The surface this nanobody covers is a patch of short strands and adjoining loops, where valine and tyrosine side chains lie among charged ones. It belongs to a DNA-binding response regulator of the OmpR family from Nonomuraea.

Target sequence: MFQRIRSRSAPTESAAPPEPPRPQPPVRPRPAAQVIRAGKLVLDMGEHAAYVTGRRLDLPFVEFKLLAQLAAHQGVPQSMGRLLMAGWGTGDVPGGRDMVKSAVYRLRSRLSQADLNTTYIRTLRGVGYVMPVQPTYLYRD

Starting nanobody: QVQLVESGGGLVQAEGSLRLSCLVSGDVFSSSLIGWYRQAPGKQREFVARIAWDGYTHYADSVRGRFTISKDNSKKTLYLQMGSLQPEDTAVYYCRLLYNPSYWGQGTQVTVSS

Residues are numbered sequentially along each chain, without an antibody numbering scheme. All structures and outcomes here are computed, and none comes from an experiment. Each candidate makes one substitution in the working design, the best nanobody up to that point, and is compared with it.

## Candidate 1: S30Y

Ser30, in the binder's CDR1, rests against the target's Tyr139. With tyrosine in its place, the nanobody is predicted to bind worse. No reliable placement emerges, perhaps because the ring needs more room than serine does. Ser30 stays.

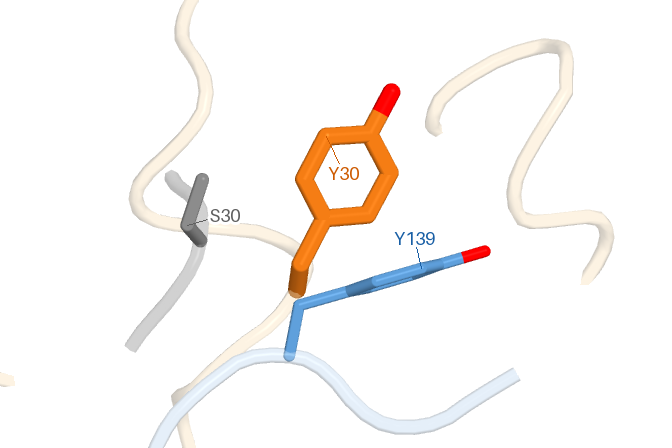
S30Y near Tyr139, with the old side chain gray, the new one orange and target residues blue. In every panel, a dashed line is a polar contact in that particular model; the description keeps to bonds found in a majority of the models.

## Candidate 2: D54E

Asp54 in CDR2 only grazes the target's Thr53. Lengthening it to glutamate makes the modelled interaction stronger. Glu54 lightly brushes Lys40, Thr53 and Tyr139, while the binder's Asn73 now meets target Asp141 and its Leu98 meets Val42. The extra reach may help, though these light contacts explain little. D54E enters the working design.

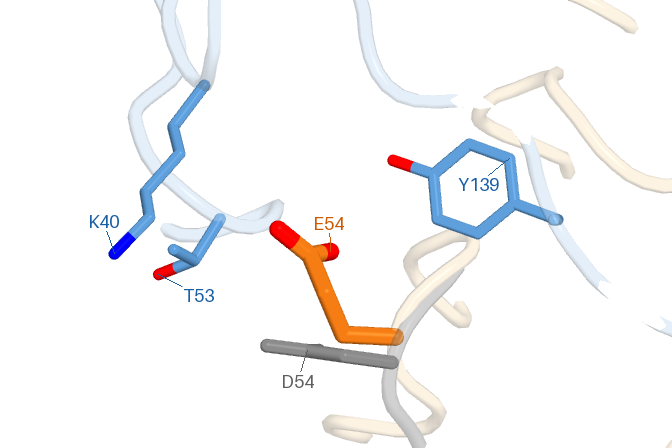
D54E with target Lys40, Thr53 and Tyr139.

## Candidate 3: Y99E

Tyr99 in CDR3 lies against the target's Arg37. The glutamate version is predicted to bind far worse. It does form a salt bridge with Arg37, but the nanobody moves: despite a new hydrogen bond from His58, its Asn73, Arg96 and Leu98 lose touch with target Asp141, Glu47 and Val42, respectively. A charge pair apparently cannot replace the ring, so Tyr99 remains.

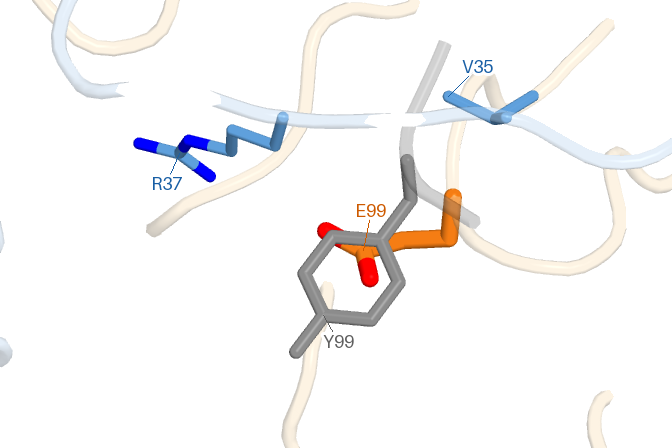
Y99E with target Val35 and Arg37.

## Candidate 4: H58N

His58 in CDR2 hydrogen-bonds to the backbone of target Thr53 and Arg55 and leans on Gly54 and Arg55. The modelled interaction gets much weaker with asparagine, and the complex has no dependable arrangement. Asparagine can also form hydrogen bonds, but probably lacks the ring's reach and flat surface. Histidine is kept.

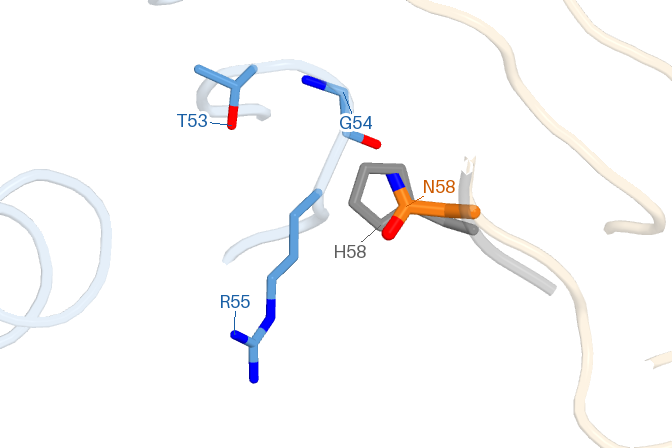
H58N beside target Thr53, Gly54 and Arg55.

## Candidate 5: R50G

Arg50 in CDR2 lies along the target's Tyr51 and Gly54 and hydrogen-bonds to the Gly54 backbone. Glycine here is predicted to bind far worse, leaving the binder's position uncertain. Removing the side chain presumably costs both the packing and the bond, and Arg50 stays.

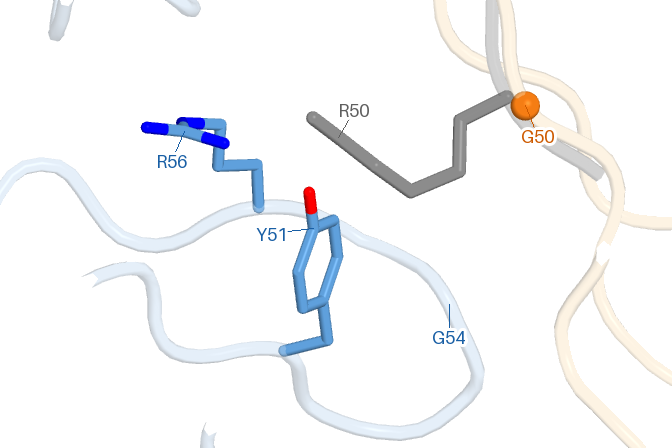
R50G with target Tyr51, Gly54 and Arg56.

## Candidate 6: W53E

The binder's Trp53, in CDR2, touches target Lys40, Val42 and Tyr139, and hydrogen-bonds to the last. Exchanging it for glutamate yields a candidate predicted to bind better. The nanobody resettles, with Glu53 against Tyr137. The contacts do not explain the gain, although shedding bulk or adding negative charge near a basic patch might contribute. W53E is carried forward.

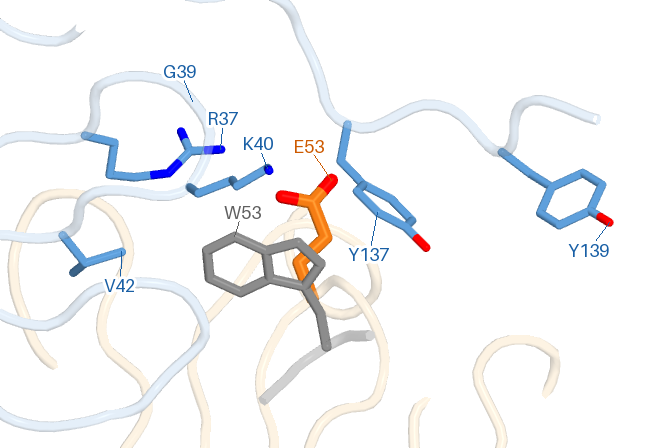
W53E among target Arg37, Gly39, Lys40, Val42, Tyr137 and Tyr139.

## Candidate 7: A52W

Ala52 in CDR2 sits against the target's Thr53. Tryptophan makes the modelled interaction much weaker, and no trustworthy complex results. The large ring probably cannot fit where a methyl group does. The working design keeps alanine.

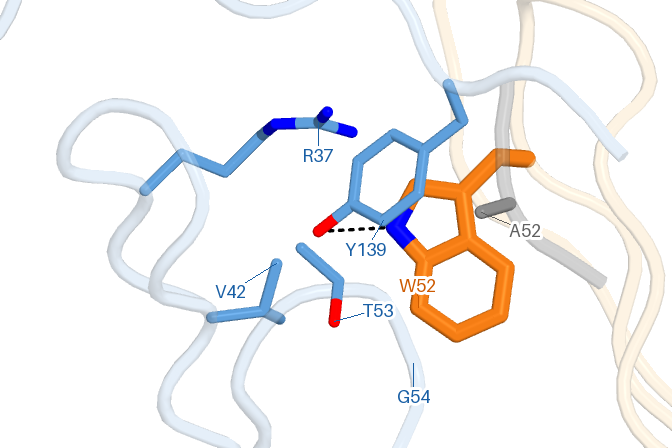
A52W with target Arg37, Val42, Thr53, Gly54 and Tyr139.

## Candidate 8: S31E

Ser31 in CDR1 has a backbone hydrogen bond with target Arg37. Predicted binding is about the same with glutamate. Glu31 only skims Arg37 and Arg140, forming no salt bridge, so mere proximity to opposite charges seems to add little. Serine is retained.

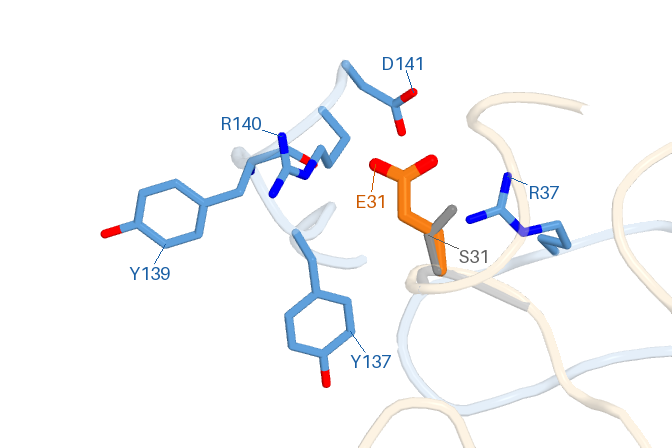
S31E near target Arg37, Tyr137, Tyr139, Arg140 and Asp141, with the old binder overlaid on the new pose.

## Candidate 9: R50I

The binder's Arg50, which touches target Tyr51 and bonds to the Gly54 backbone, now becomes isoleucine. This candidate is predicted to bind far worse and finds no convincing placement. Taken with glycine, this suggests that hydrophobic bulk cannot stand in for arginine's length and hydrogen-bonding tip. Arg50 remains.

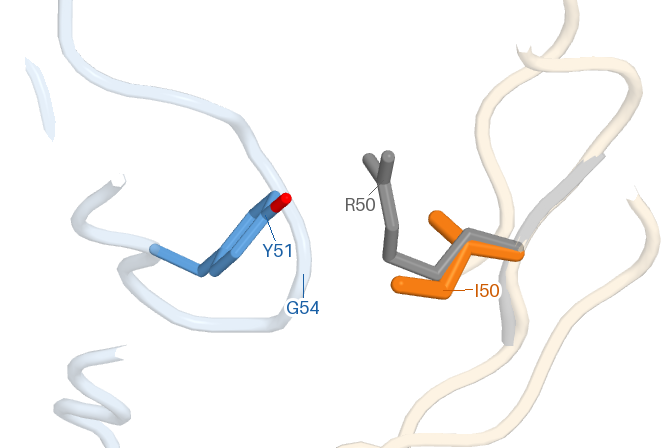
R50I beside target Tyr51 and Gly54, with the variant overlaid on the earlier pose.

## Candidate 10: Y99L

Leucine replaces the binder's Tyr99, the ring against target Arg37. The modelled interaction weakens sharply, and the docking becomes unreliable. A flat aromatic face can stack against arginine, which may be what both leucine and glutamate lack. Tyrosine stays.

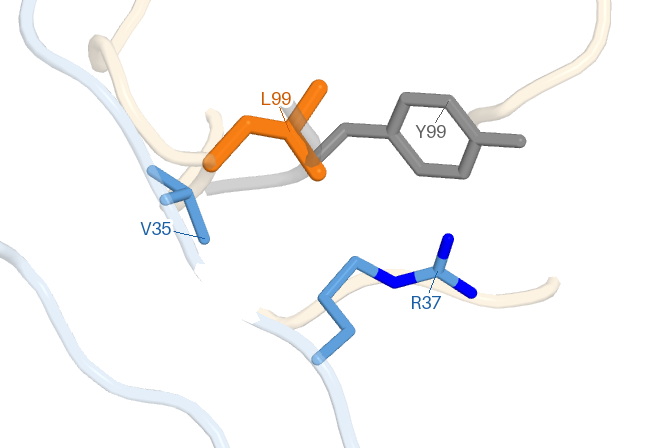
Y99L near target Val35 and Arg37, with the variant overlaid on the earlier pose.

## Candidate 11: A52I

The binder's Ala52, next to target Thr53, changes to isoleucine. Predicted binding is far worse, with no well-defined complex. Even this smaller enlargement seems to crowd the target's loop, so Ala52 is kept.

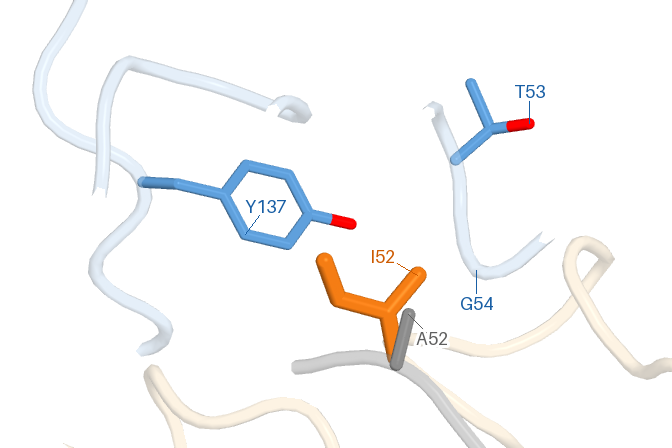
A52I with target Thr53, Gly54 and Tyr137.

## Candidate 12: P101F

Pro101 in CDR3 touches the target's Ala32. With phenylalanine, the nanobody is predicted to bind far better. The ring spreads across Ala32, Ala33 and Gln34, and the binder repositions. Its Tyr99 gains backbone and side-chain hydrogen bonds with Arg37, and Glu54 settles against Lys40. Meanwhile Leu98 leaves target Asp44, and Asn100 gives up its earlier contacts with Val35.

The gain could come from a larger hydrophobic side chain or from freeing the backbone of proline's constraint. P101F joins the working design.

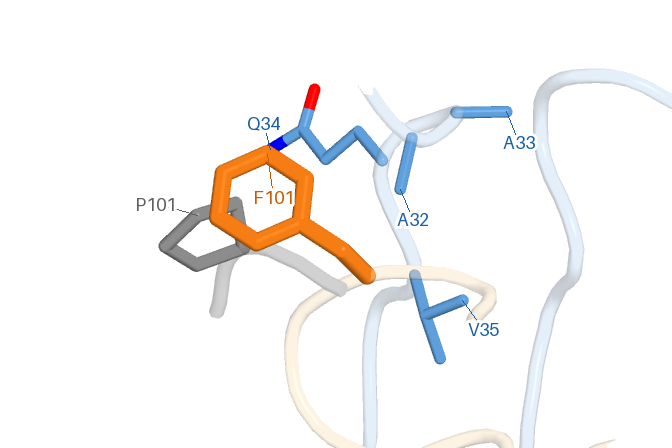
P101F alongside target Ala32, Ala33, Gln34 and Val35.

## Candidate 13: F101L

The binder's Phe101, spanning target Ala32 to Gln34, becomes leucine. The modelled interaction is essentially unchanged. Leu101 touches only Ala32, and a repositioning returns the binder's Leu98 to Asp44. The ring's wider contact therefore seems dispensable, which fits either explanation for the gain over proline. Phe101 stays.

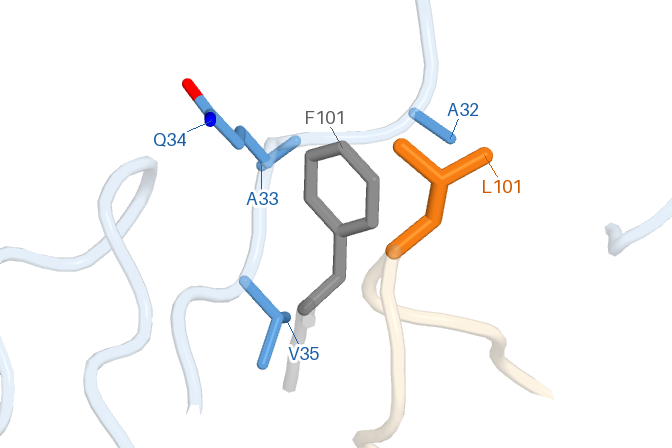
F101L alongside target Ala32, Ala33, Gln34 and Val35.

## Candidate 14: F29L

Phe29 in CDR1 has no lasting contact with the target. Leucine is predicted to bind about equally well. It also stays clear of the target, though the binder moves: Leu98 meets Asp44 and Tyr99 loses its side-chain bond to Arg37. These indirect effects may offset each other. Phe29 is retained.

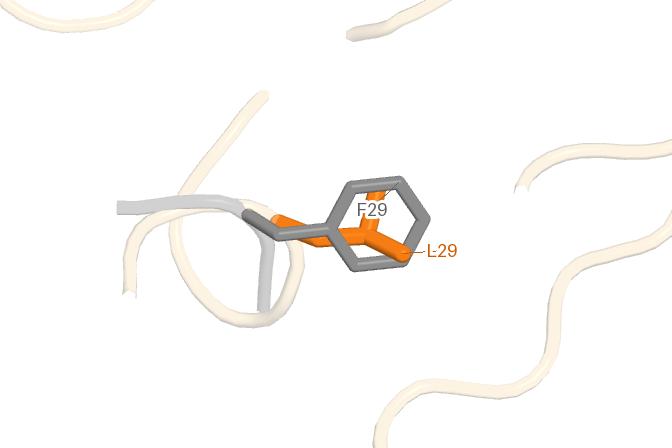
F29L, with the old binder overlaid on the new pose and no target residue close enough to draw.

## Candidate 15: Y99V

The binder's Tyr99 now lies against target Arg37 and bonds with it through both backbone and side chain. Valine makes the modelled interaction weaker. Only the backbone bond survives at this position, although the shifted binder gains one from Ser31 to Arg37. Losing the ring is again the likely cost, and Tyr99 remains.

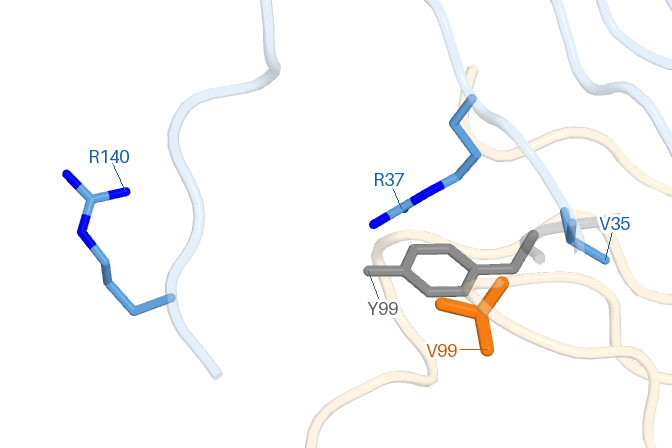
Y99V with target Val35, Arg37 and Arg140.

## Candidate 16: E54L

Glu54 in CDR2 rests against target Lys40. Swapping it for leucine leaves predicted binding about level. The binder adjusts, and Leu54 touches Lys40 and Tyr137, suggesting that negative charge is not essential here. Glutamate is kept.

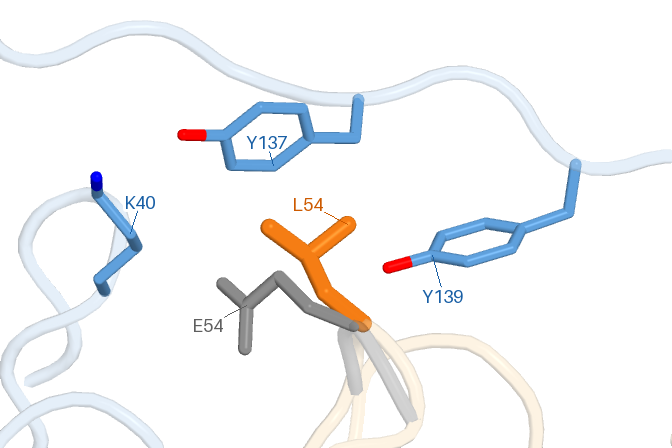
E54L near target Lys40, Tyr137 and Tyr139, with the old binder overlaid on the new pose.

## Candidate 17: E54D

The binder's Glu54, in contact with target Lys40, reverts to aspartate. This candidate is predicted to bind worse. Asp54 loses Lys40 and just grazes Thr53 and Tyr139, while the binder moves and its Tyr99 loses the side-chain bond to Arg37. Glutamate and leucine both offer more nonpolar surface to lay against lysine, which may matter more than charge. Glu54 stays.

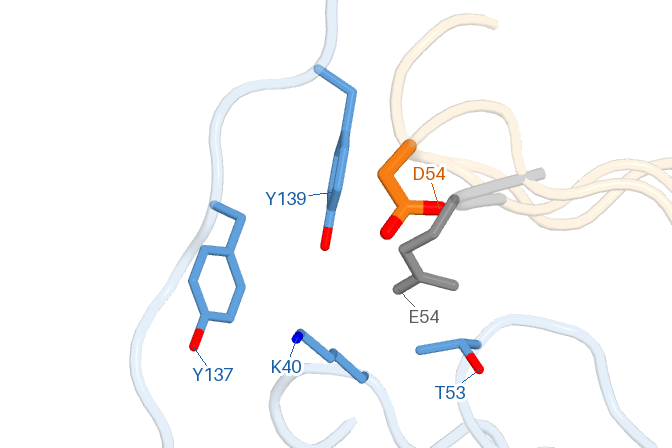
E54D with target Lys40, Thr53, Tyr137 and Tyr139.

## What this target wants

The best design carries W53E, D54E and P101F. It has a confidently modelled interface and is predicted to bind far better than the starting nanobody.

Final nanobody: QVQLVESGGGLVQAEGSLRLSCLVSGDVFSSSLIGWYRQAPGKQREFVARIAEEGYTHYADSVRGRFTISKDNSKKTLYLQMGSLQPEDTAVYYCRLLYNFSYWGQGTQVTVSS

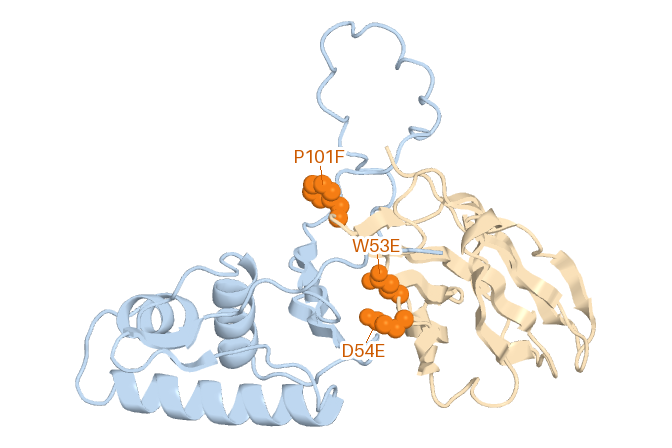
The final complex, with the target pale blue, the binder pale orange and the substituted side chains as orange spheres.

In CDR2, the predictions favor Arg50 and His58 hydrogen-bonding to the backbone of the target's Thr53 to Arg55 loop, with a small Ala52 beside it. Glutamate is preferred to tryptophan at binder position 53, and position 54 suits a side chain that reaches target Lys40, such as glutamate or leucine.

In CDR3, they favor tyrosine at 99 against target Arg37, and phenylalanine or leucine over proline at 101. Other contacts appear in the model but go untested by substitution. The binder's Arg96 forms salt bridges with Asp44 and Glu47, Leu33 and Leu98 cover Val42 and Tyr51, and Asn100 and Ser102 pair backbone to backbone with Val35 and Ala33.

The predictions argue against bulk at binder position 52, tyrosine at 30, aspartate at 54, and smaller replacements for Arg50, His58 or Tyr99, even one that offers a salt bridge.